Mutations in a minibinder designed against Mycoplasma NusB

The target is the transcription antitermination protein NusB from Mycoplasma.

Target sequence: METSSSAIWKRRVSVVQVIYSELITDQDFSKIDLSDQRDNWIDFENKIFDNYLNNKHKYISLVESYLKSNWSLERLNTLCASILLEAISEFYVFKTPVKVLITESVKTAKNYCDENEYRIVNRVLEDFLKNEAVNT

Starting binder sequence: DEAEELAREIAEMFREAERRRQSILSMIRRARDSDDDDDDEEEISEAKAELVELAKSFLKVGTRLSKVLEEEVEENEQ

Modelled complex:
């Protein structure tokens, strides 16, 4: 059932951190033992991260399709990219309501990024979820 | 409290990682503009290794945060 919203948000941040670590190091975390990092993860974090790993290139392409035409993910702040990838994976795993995903992901971006970055997070998620909510 | 201190630590680590990433991008741009590529490539490689060390610190802090959250849930369930 529902734990406190602060606790769930912090669990999202934990997943964002691991995605960030993969992106910034350019390593393949599907080949790395993360059992120490995942020891306290519950079903929520594990399913989101495993789905991300299985669909990484697809989700990166989705994010890039909502950026400017000559932008790759590498031009985006890496933390913004990580927040977006977590949110997309969570949507497909849990069908988290669109408003919750946007609010919580922008909250993460506001805590850790500058204004330009969290506006990008907001815009990309709004566009992605508008397109995906219509199709589902 | 402990969770709030961890959140501030995470924020500082993200800012430091972004500063280092911007430095690497600057090095790559300069290497493209000069013929001094052997020295630049080693410097870039060393800077990337430093990012790997920082990423390990992120993972360690994330583990601590998860433990704090697990303890809060257990305390609230009694």
């Amino acid at each position: 059932m529902e734990t406190s919203s602060s606790a769930i948000w912090k669990r999202r941040v934990s997943v964002v951190q691991v995605i960030y670590s993969e992106l910034i190091t350019d390593q393949d975390f599907s080949k790395i033992d993360l059992s120490d990092q995942r020891d306290n993860w519950i079903d929520f974090e594990n399913k989101i991260f495993d789905n991300y790993l299985n669909n990484k290139h697809k989700y990166i392409s989705l994010v890039e399709s909502y950026l400017k035409s000559n932008w790759s993910l590498e031009r985006l702040n890496t933390l913004c990219a990580s927040i977006l990838l977590e949110a997309i994976s969570e949507f497909y795993v849990f069908k988290t309501p669109v408003k919750v995903l946007i609010t919580e992901s922008v909250k993460t971006a506001k805590n850790y990024c500058d204004e330009n970055e969290y506006r990008i997070v907001n815009r990309v998620l709004e566009d992605f979820l508008k397109n995906e909510a219509v199709n589902t | 409290d402990e969770a709030e201190e961890l959140a501030r630590e995470i924020a500082e680590m993200f800012r430091e990682a972004e500063r280092r990433r911007q430095s690497i991008l600057s090095m790559i741009r300069r290497a493209r503009d000069s013929d001094d590529d052997d020295d630049d490539e080693e410097e870039i490689s060393e800077a990337k290794a430093e990012l790997v060390e920082l990423a390990k610190s992120f993972l360690k802090v994330g583990t601590r945060l998860s433990k704090v959250l697990e303890e809060e849930v257990e305390e609230n369930e009694q």

All structures and outcomes here come from computation, and no affinity has been measured.

1. Ala3Gln+Leu59Met+Thr63Arg. In binder helix 1, Ala3 grazes target Lys10. In helix 2, Leu59 rests on target Val18, Ser21 and Gln37, and Thr63 skims the target's Asp36–Asn40 loop. For binding to the target, the combination is predicted to be neutral, and the starting design remains the parent. Gln3 hydrogen-bonds to target Lys10, Met59 trades target Val18 for Phe29, and Arg63 bonds to the backbone of target Asp36. Any gains may be small or offset by losses.

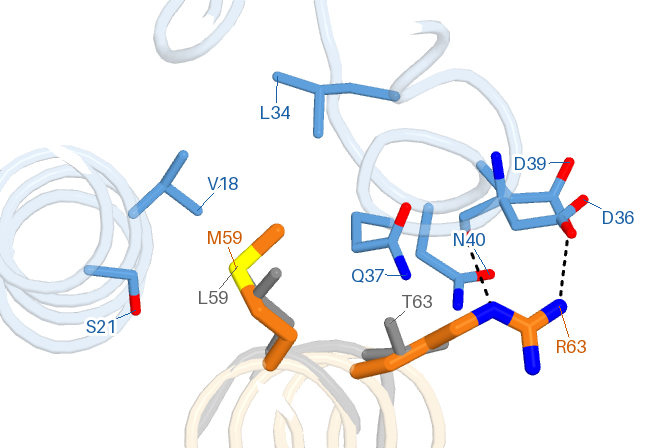
Leu59Met and Thr63Arg near target Val18, Ser21, Asp36 and Gln37, with old side chains gray, new ones orange and target residues blue. These views use one predicted model apiece and draw its polar contacts as dashes; some don't hold up in repeat predictions, and the text doesn't count them.

2. Ala55Val. Ala55, in binder helix 2, touches target Ser21. For this variant, the predicted affinity improves, and it becomes the parent. Val55 keeps that contact and reaches target Thr25, while the binder backbone at Phe14 and Glu18 gains hydrogen bonds to target Tyr20. The branched side chain probably fills space that alanine leaves against the target helix.

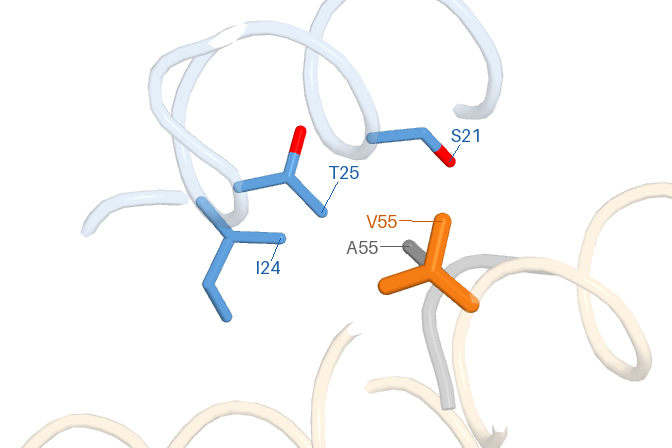
Ala55Val with target Ser21, Ile24 and Thr25.

3. Gly62Gln+Thr63Tyr. Binder Gly62 lies just within reach of target Gln17, and Thr63 hydrogen-bonds to the backbone of target Asp36. The computed effect on binding is unfavorable, so the parent stays. The variant cannot be placed reliably on the target. Added bulk at these adjacent positions may crowd the interface, although neither mutation can be singled out.

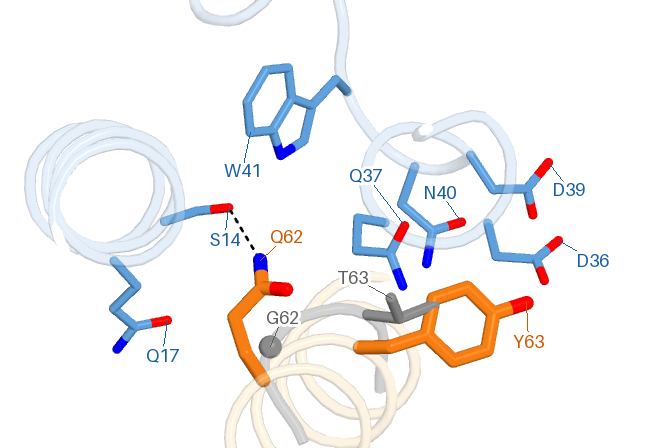
Gly62Gln and Thr63Tyr near target Gln17, Asp36 and Gln37.

4. Ala11Gly+Thr63Arg. Ala11, in binder helix 1, lies against target Tyr112, while Thr63 bonds to the backbone of target Asp36. The pair is predicted to be strongly beneficial for binding and is carried forward. Arg63 lies along target Gln37 and hydrogen-bonds to it. Gly11 hardly meets target Tyr112, but the backbone of binder Ala7 now bonds to that tyrosine, and binder Glu4 and Ile10 gain contacts with target Lys10 and Val13. Losing a methyl group may let helix 1 settle closer while arginine engages the polar loop. Since Thr63Arg also appears in the neutral variant 1, its share is uncertain.

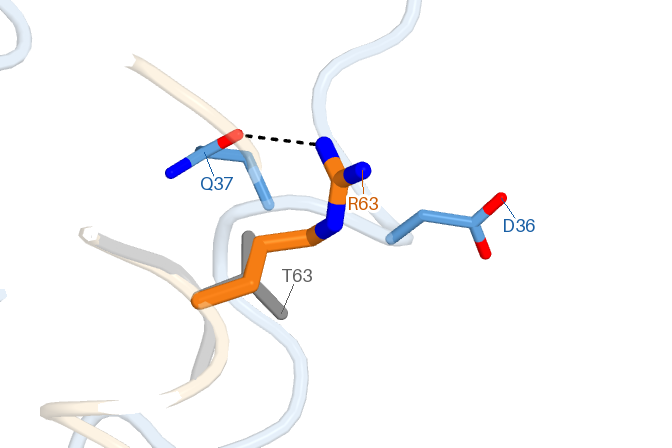
Thr63Arg with target Asp36 and Gln37.

5. Ala7Tyr+Phe14Thr. Binder Ala7 bonds through its backbone to target Tyr112, and Phe14 nestles among target Gln17, Tyr20, Leu79 and Tyr112. The predicted affinity declines sharply, and the parent is kept. Tyr7 adds contacts with target Trp9, Val13 and Asn111, but Thr14 retains only target Tyr20 and Leu79. Threonine is probably too small for this largely hydrophobic site, though the bulky Tyr7 may also contribute.

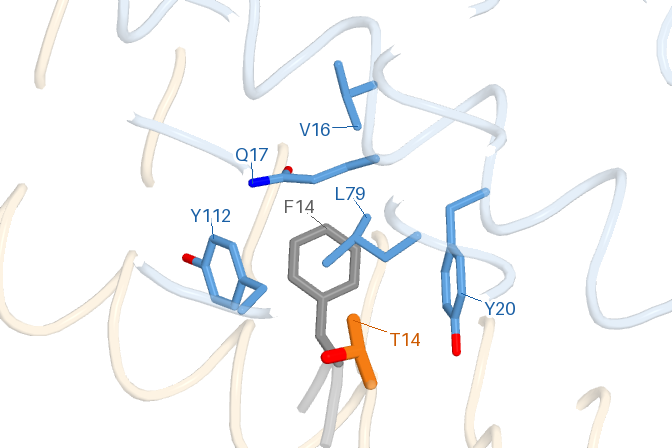
Phe14Thr among target Gln17, Tyr20, Leu79 and Tyr112.

6. Ala3Gln+Phe58Leu+Lys67Val. Binder Ala3 touches target Lys10. In helix 2, Phe58 covers target Gln17 and Tyr20, and Lys67 leans on target Asn40. The modelled effect on binding is strongly unfavorable, and none of the mutations is retained. No dependable complex emerges, leaving the cause open. One possibility is that valine, short and a weaker helix former, suits the polar loop less well than lysine.

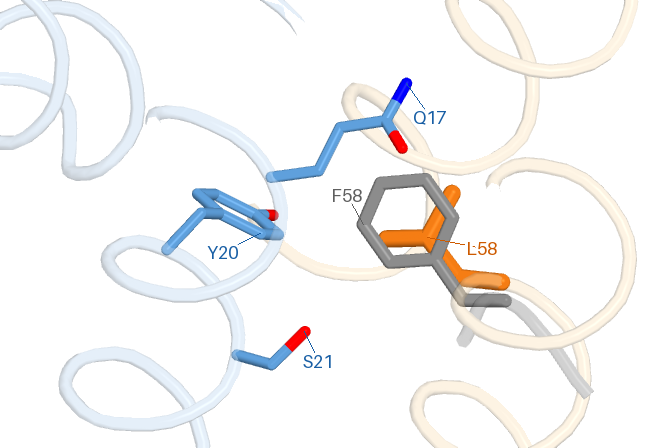
Phe58Leu beside target Gln17, Tyr20 and Ser21.

7. Leu59Met+Leu69Phe+Glu75Arg. Binder Leu59 contacts target Val18, Ser21 and Gln37, and Leu69 sits against target Ala7, Lys10 and Arg11. Binder Glu75 has no stable partner on the target. For binding, this set is predicted to be highly detrimental, and the parent stands. Met59 again exchanges target Val18 for Phe29, Phe69 loses target Arg11, and Arg75 remains unengaged. The salt bridge from binder Glu4 to target Lys10 also disappears. These changes do not clearly account for so large a drop.

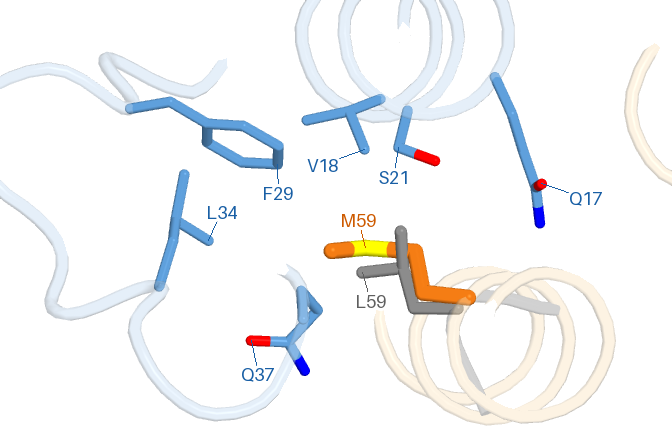
Leu59Met near target Val18, Ser21, Phe29 and Gln37.

8. Arg63Tyr+Glu70Asp. Binder Arg63 hydrogen-bonds to target Gln37, and Glu70, farther along helix 2, touches target Asn40. The computed affinity declines, leaving the parent unchanged. Asp70 preserves its contact, but Tyr63 only rests on target Asp36, and the backbone of binder Leu59 loses a bond to target Gln37. Together with variant 3, this suggests that a rigid ring fits the loop poorly.

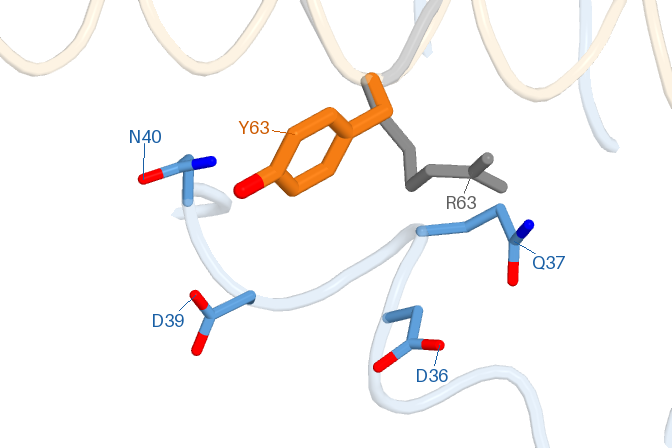
Arg63Tyr near target Asp36, Gln37, Asp39 and Asn40.

9. Phe58Leu+Arg63Lys. Binder Phe58 lies over target Gln17 and Tyr20, and Arg63 engages target Gln37. The predicted effect on binding is essentially null, and the parent is retained. Leu58 covers the same residues, while Lys63 touches target Gln37 and forms a salt bridge with target Asp36. Position 58 apparently needs no aromatic ring, and either long, positive side chain seems to suit the acidic loop.

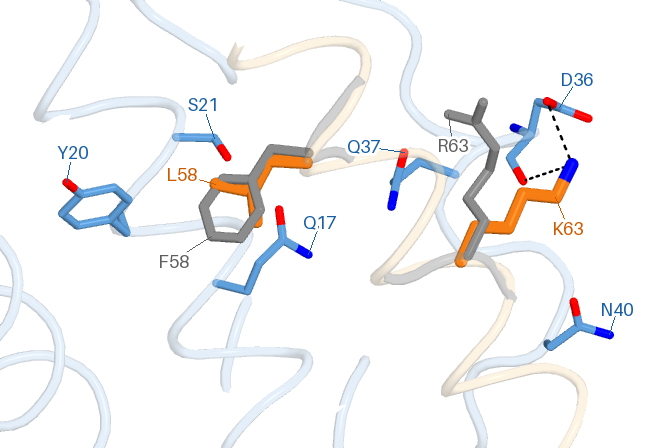
Phe58Leu and Arg63Lys with target Gln17, Tyr20, Asp36 and Gln37.

10. Ala17Gly+Phe58Leu+Leu69Phe. Binder Ala17, in helix 1, touches target Tyr20. Binder Phe58 contacts target Gln17 and Tyr20, and Leu69 contacts target Ala7, Lys10 and Arg11. For binding, the combination is expected to be neutral, and it is not adopted. Gly17 largely withdraws, Leu58 keeps only target Tyr20, and Phe69 keeps only target Lys10. New hydrogen bonds from binder Glu18 to target Thr78 may compensate. Leu69Phe alone is therefore unlikely to explain variant 7.

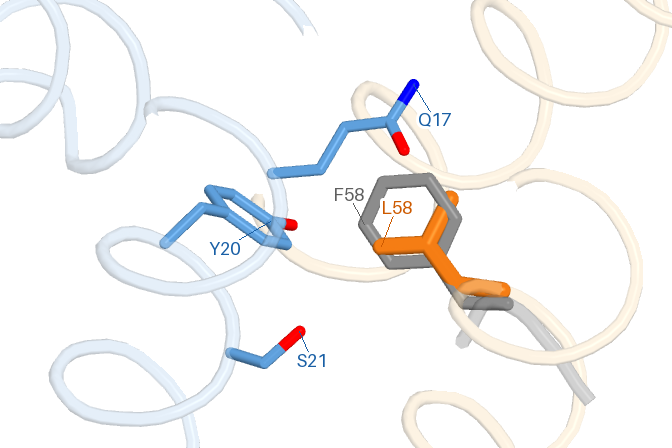
Phe58Leu with target Gln17, Tyr20 and Ser21.

11. Ile10Val+Phe14Gln+Arg21Glu. Along binder helix 1, Ile10 touches target Val13, and Phe14 fills the site between target Tyr20, Leu79 and Tyr112. Binder Arg21 lies on target Ile24 and bonds to target Thr78 and the Glu74 backbone. The predicted affinity falls steeply, so the parent stays. The binder has no well-defined position on the target. Burying a polar amide and reversing a charge near acidic target residues are both plausible causes.

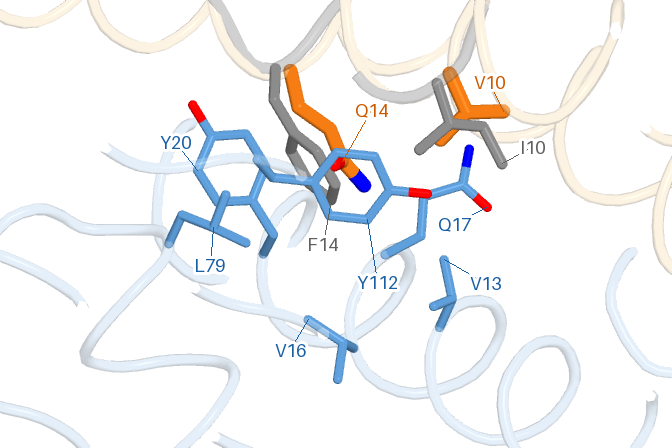
Phe14Gln and Ile10Val, laid onto the parent's pose, near target Val13, Tyr20, Leu79 and Tyr112.

12. Ile10Arg+Glu18Gln+Glu70Gln. Binder Ile10 contacts target Val13, Glu18 hydrogen-bonds to target Tyr20, and Glu70 touches target Asn40. The computed effect on binding is favorable, and this variant becomes the parent. Arg10 keeps target Val13 and adds hydrogen bonds to target Ser14, Gln17 and the Lys10 backbone. Gln18 preserves the bonding to target Tyr20, and Gln70 gains a bond to target Arg11. Arginine's greasy stem and polar tip plausibly suit this mixed surface, but the glutamines may share the credit.

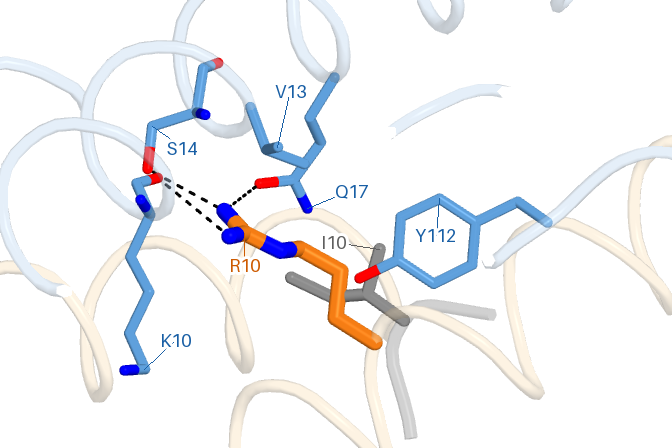
Ile10Arg with target Lys10, Val13, Ser14 and Gln17.

13. Ala17Met+Gln18Tyr+Leu69Glu. Binder Ala17 and Gln18 both meet target Tyr20, and Leu69 lies against target Ala7, Lys10 and Arg11. The set is predicted to be very detrimental to binding and is discarded. The binder shifts: Met17 stays on target Tyr20, Tyr18 turns to target Asn77 and Leu79, and Glu69 has no lasting contact. Extra bulk may displace helix 1, while glutamate seems unable to replace leucine's packing despite the positive charges nearby.

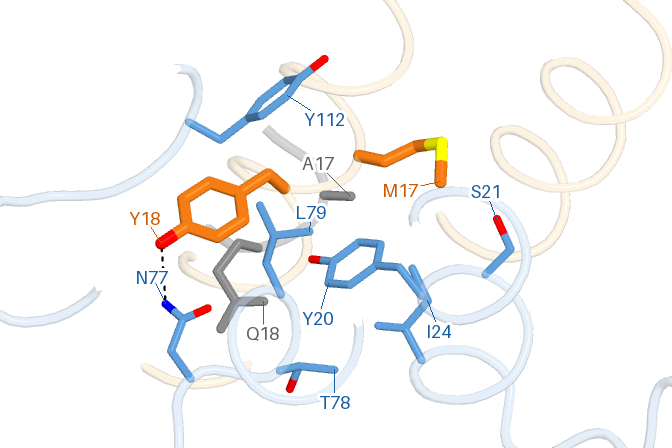
Gln18Tyr and Ala17Met near target Tyr20, Asn77, Thr78 and Leu79.

14. Glu4His+Arg21Glu. Binder Glu4 forms a salt bridge with target Lys10, and Arg21 contacts target Ile24 and Thr78. The modelled affinity declines, and the parent is kept. In a shifted pose, His4 disengages and Glu21 leaves target Ile24, bonding to target Tyr20 and Thr78. Binder Arg10 also loses target Val13. The new hydrogen bonds apparently do not make up for the lost packing and charge pairing.

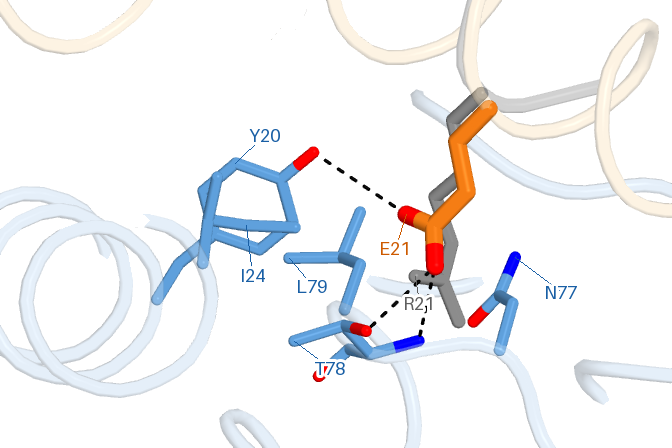
Arg21Glu, with the parent laid onto the new pose, near target Tyr20, Ile24, Asn77 and Thr78.

15. Phe14His+Arg63Glu. Binder Phe14 is surrounded by target Val13, Gln17, Tyr20, Leu79 and Tyr112, and Arg63 bonds to target Gln37. The predicted effect on binding is severely unfavorable, and the parent stands. No trustworthy pose is obtained. Histidine may be too polar for the phenylalanine site, and glutamate may be repelled by target Asp36 and Asp39.

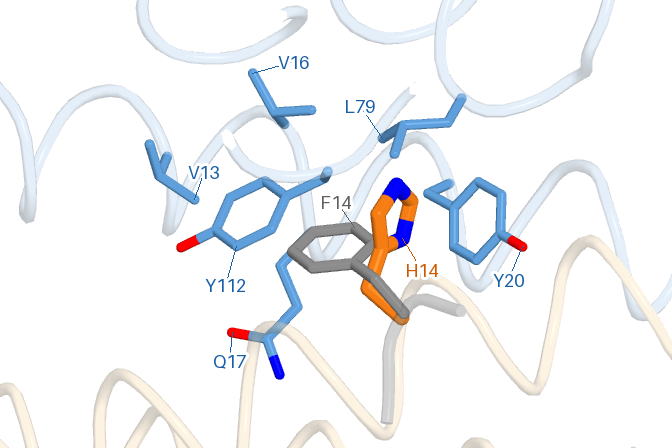
Phe14His, laid onto the parent's pose, among target Val13, Gln17, Tyr20, Leu79 and Tyr112.

16. Gly62Ser+Arg63Leu. Binder Gly62 brushes target Gln17 and Gln37, while Arg63 lies along the latter and bonds to it. For binding, the pair is expected to be strongly detrimental, and it is dropped. The geometry of the complex is uncertain. Leucine's side chain cannot hydrogen-bond to the loop, and even serine may crowd position 62, but these effects are not separated.

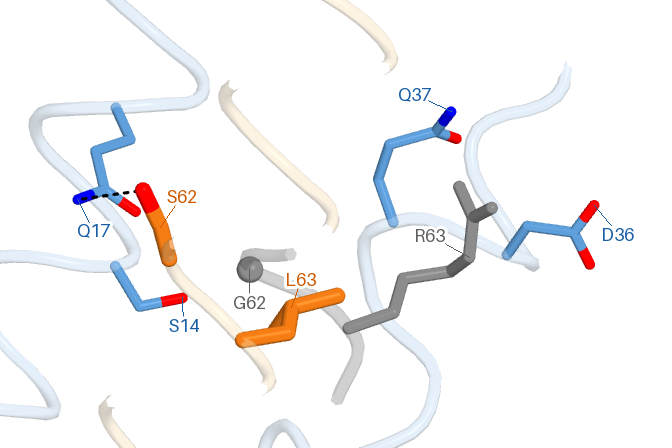
Arg63Leu and Gly62Ser near target Ser14, Gln17, Asp36 and Gln37.

17. Glu4Lys+Arg63Lys+Leu69Glu. Binder Glu4 pairs with target Lys10, Arg63 bonds to target Gln37, and Leu69 contacts target Ala7, Lys10 and Arg11. The predicted affinity declines, so the parent remains. Lys4 finds no stable partner, Glu69 touches only target Lys10, and Lys63 forms a salt bridge with target Asp39. Because Lys63 is tolerated in variant 9, the mutations facing target Lys10 are the likelier cause.

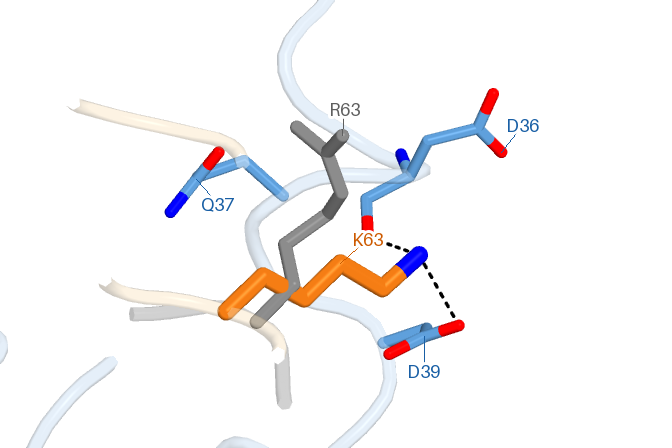
Arg63Lys with target Asp36, Gln37 and Asp39.

18. Val52Lys+Phe58Leu. In binder helix 2, Val52 touches target Thr25, and Phe58 covers target Gln17 and Tyr20. The computed effect on binding is favorable, and both mutations are kept. Lys52 extends past target Thr25 to the Gln27 loop, and Leu58 maintains the phenylalanine's contacts. Binder Arg10 and Gln18 gain bonds to target Tyr112 and Thr78, respectively, while binder Glu4 loses its salt bridge. Phe58Leu brings no gain in variants 9 and 10, so lysine's longer reach may be responsible, although it is not tested alone.

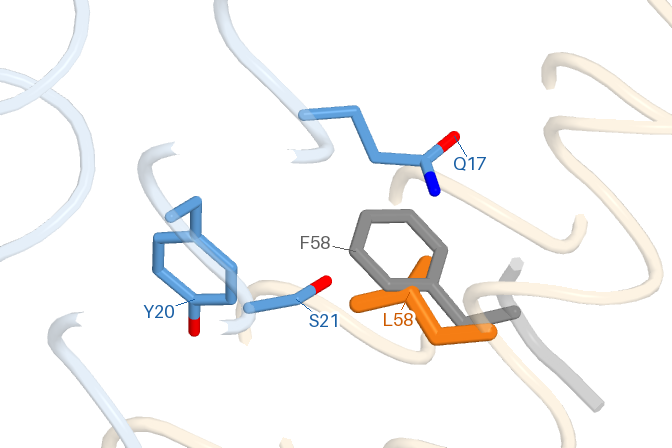
Phe58Leu against target Gln17, Tyr20 and Ser21.

Variant 18 is the best design overall, with a confidently modelled interface and much better predicted binding than the starting design. It carries Ile10Arg+Ala11Gly+Glu18Gln+Val52Lys+Ala55Val+Phe58Leu+Thr63Arg+Glu70Gln.

Final binder sequence: DEAEELARERGEMFREAQRRRQSILSMIRRARDSDDDDDDEEEISEAKAELKELVKSLLKVGRRLSKVLQEEVEENEQ

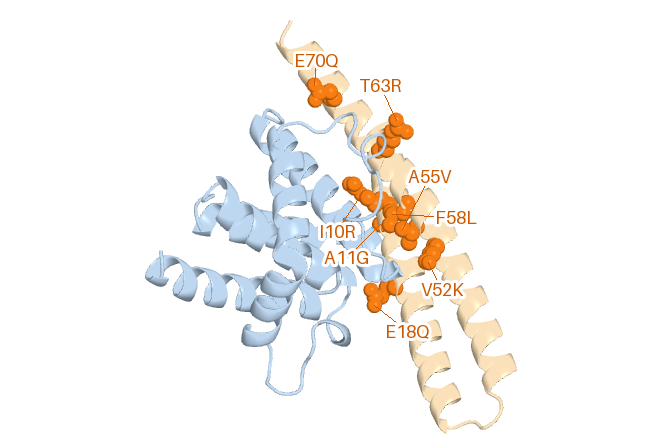
The final complex, with the target pale blue, the binder pale orange and side chains that differ from the start as orange spheres.

The predictions favor a hydrophobic center bordered by long polar side chains. At the center, binder Phe14 fills the site formed by target Gln17, Tyr20, Leu79 and Tyr112. Binder Val55, leucine or phenylalanine at 58, and Leu59 cover the target helix from Gln17 to Thr25, and binder Leu69 packs against target Ala7, Lys10 and Arg11. Around these, the favored binder residues are Arg10 near target Gln17 and Tyr112, Arg21 near target Ile24 and Asp26, Lys52 near target Gln27, and arginine or lysine at 63 against the acidic Asp36–Asp39 loop. Binder Gln18 and Gln70 supply hydrogen bonds to target Thr78 and Arg11, and small residues appear to suit binder positions 11, 17 and 62.

The predictions disfavor variants with smaller or polar residues at binder position 14, glutamate at 21, 63 or 69, tyrosine or leucine at 63, or any side chain tried at 62. Only Ala55Val is tested alone, so the other preferences are inferred from combinations.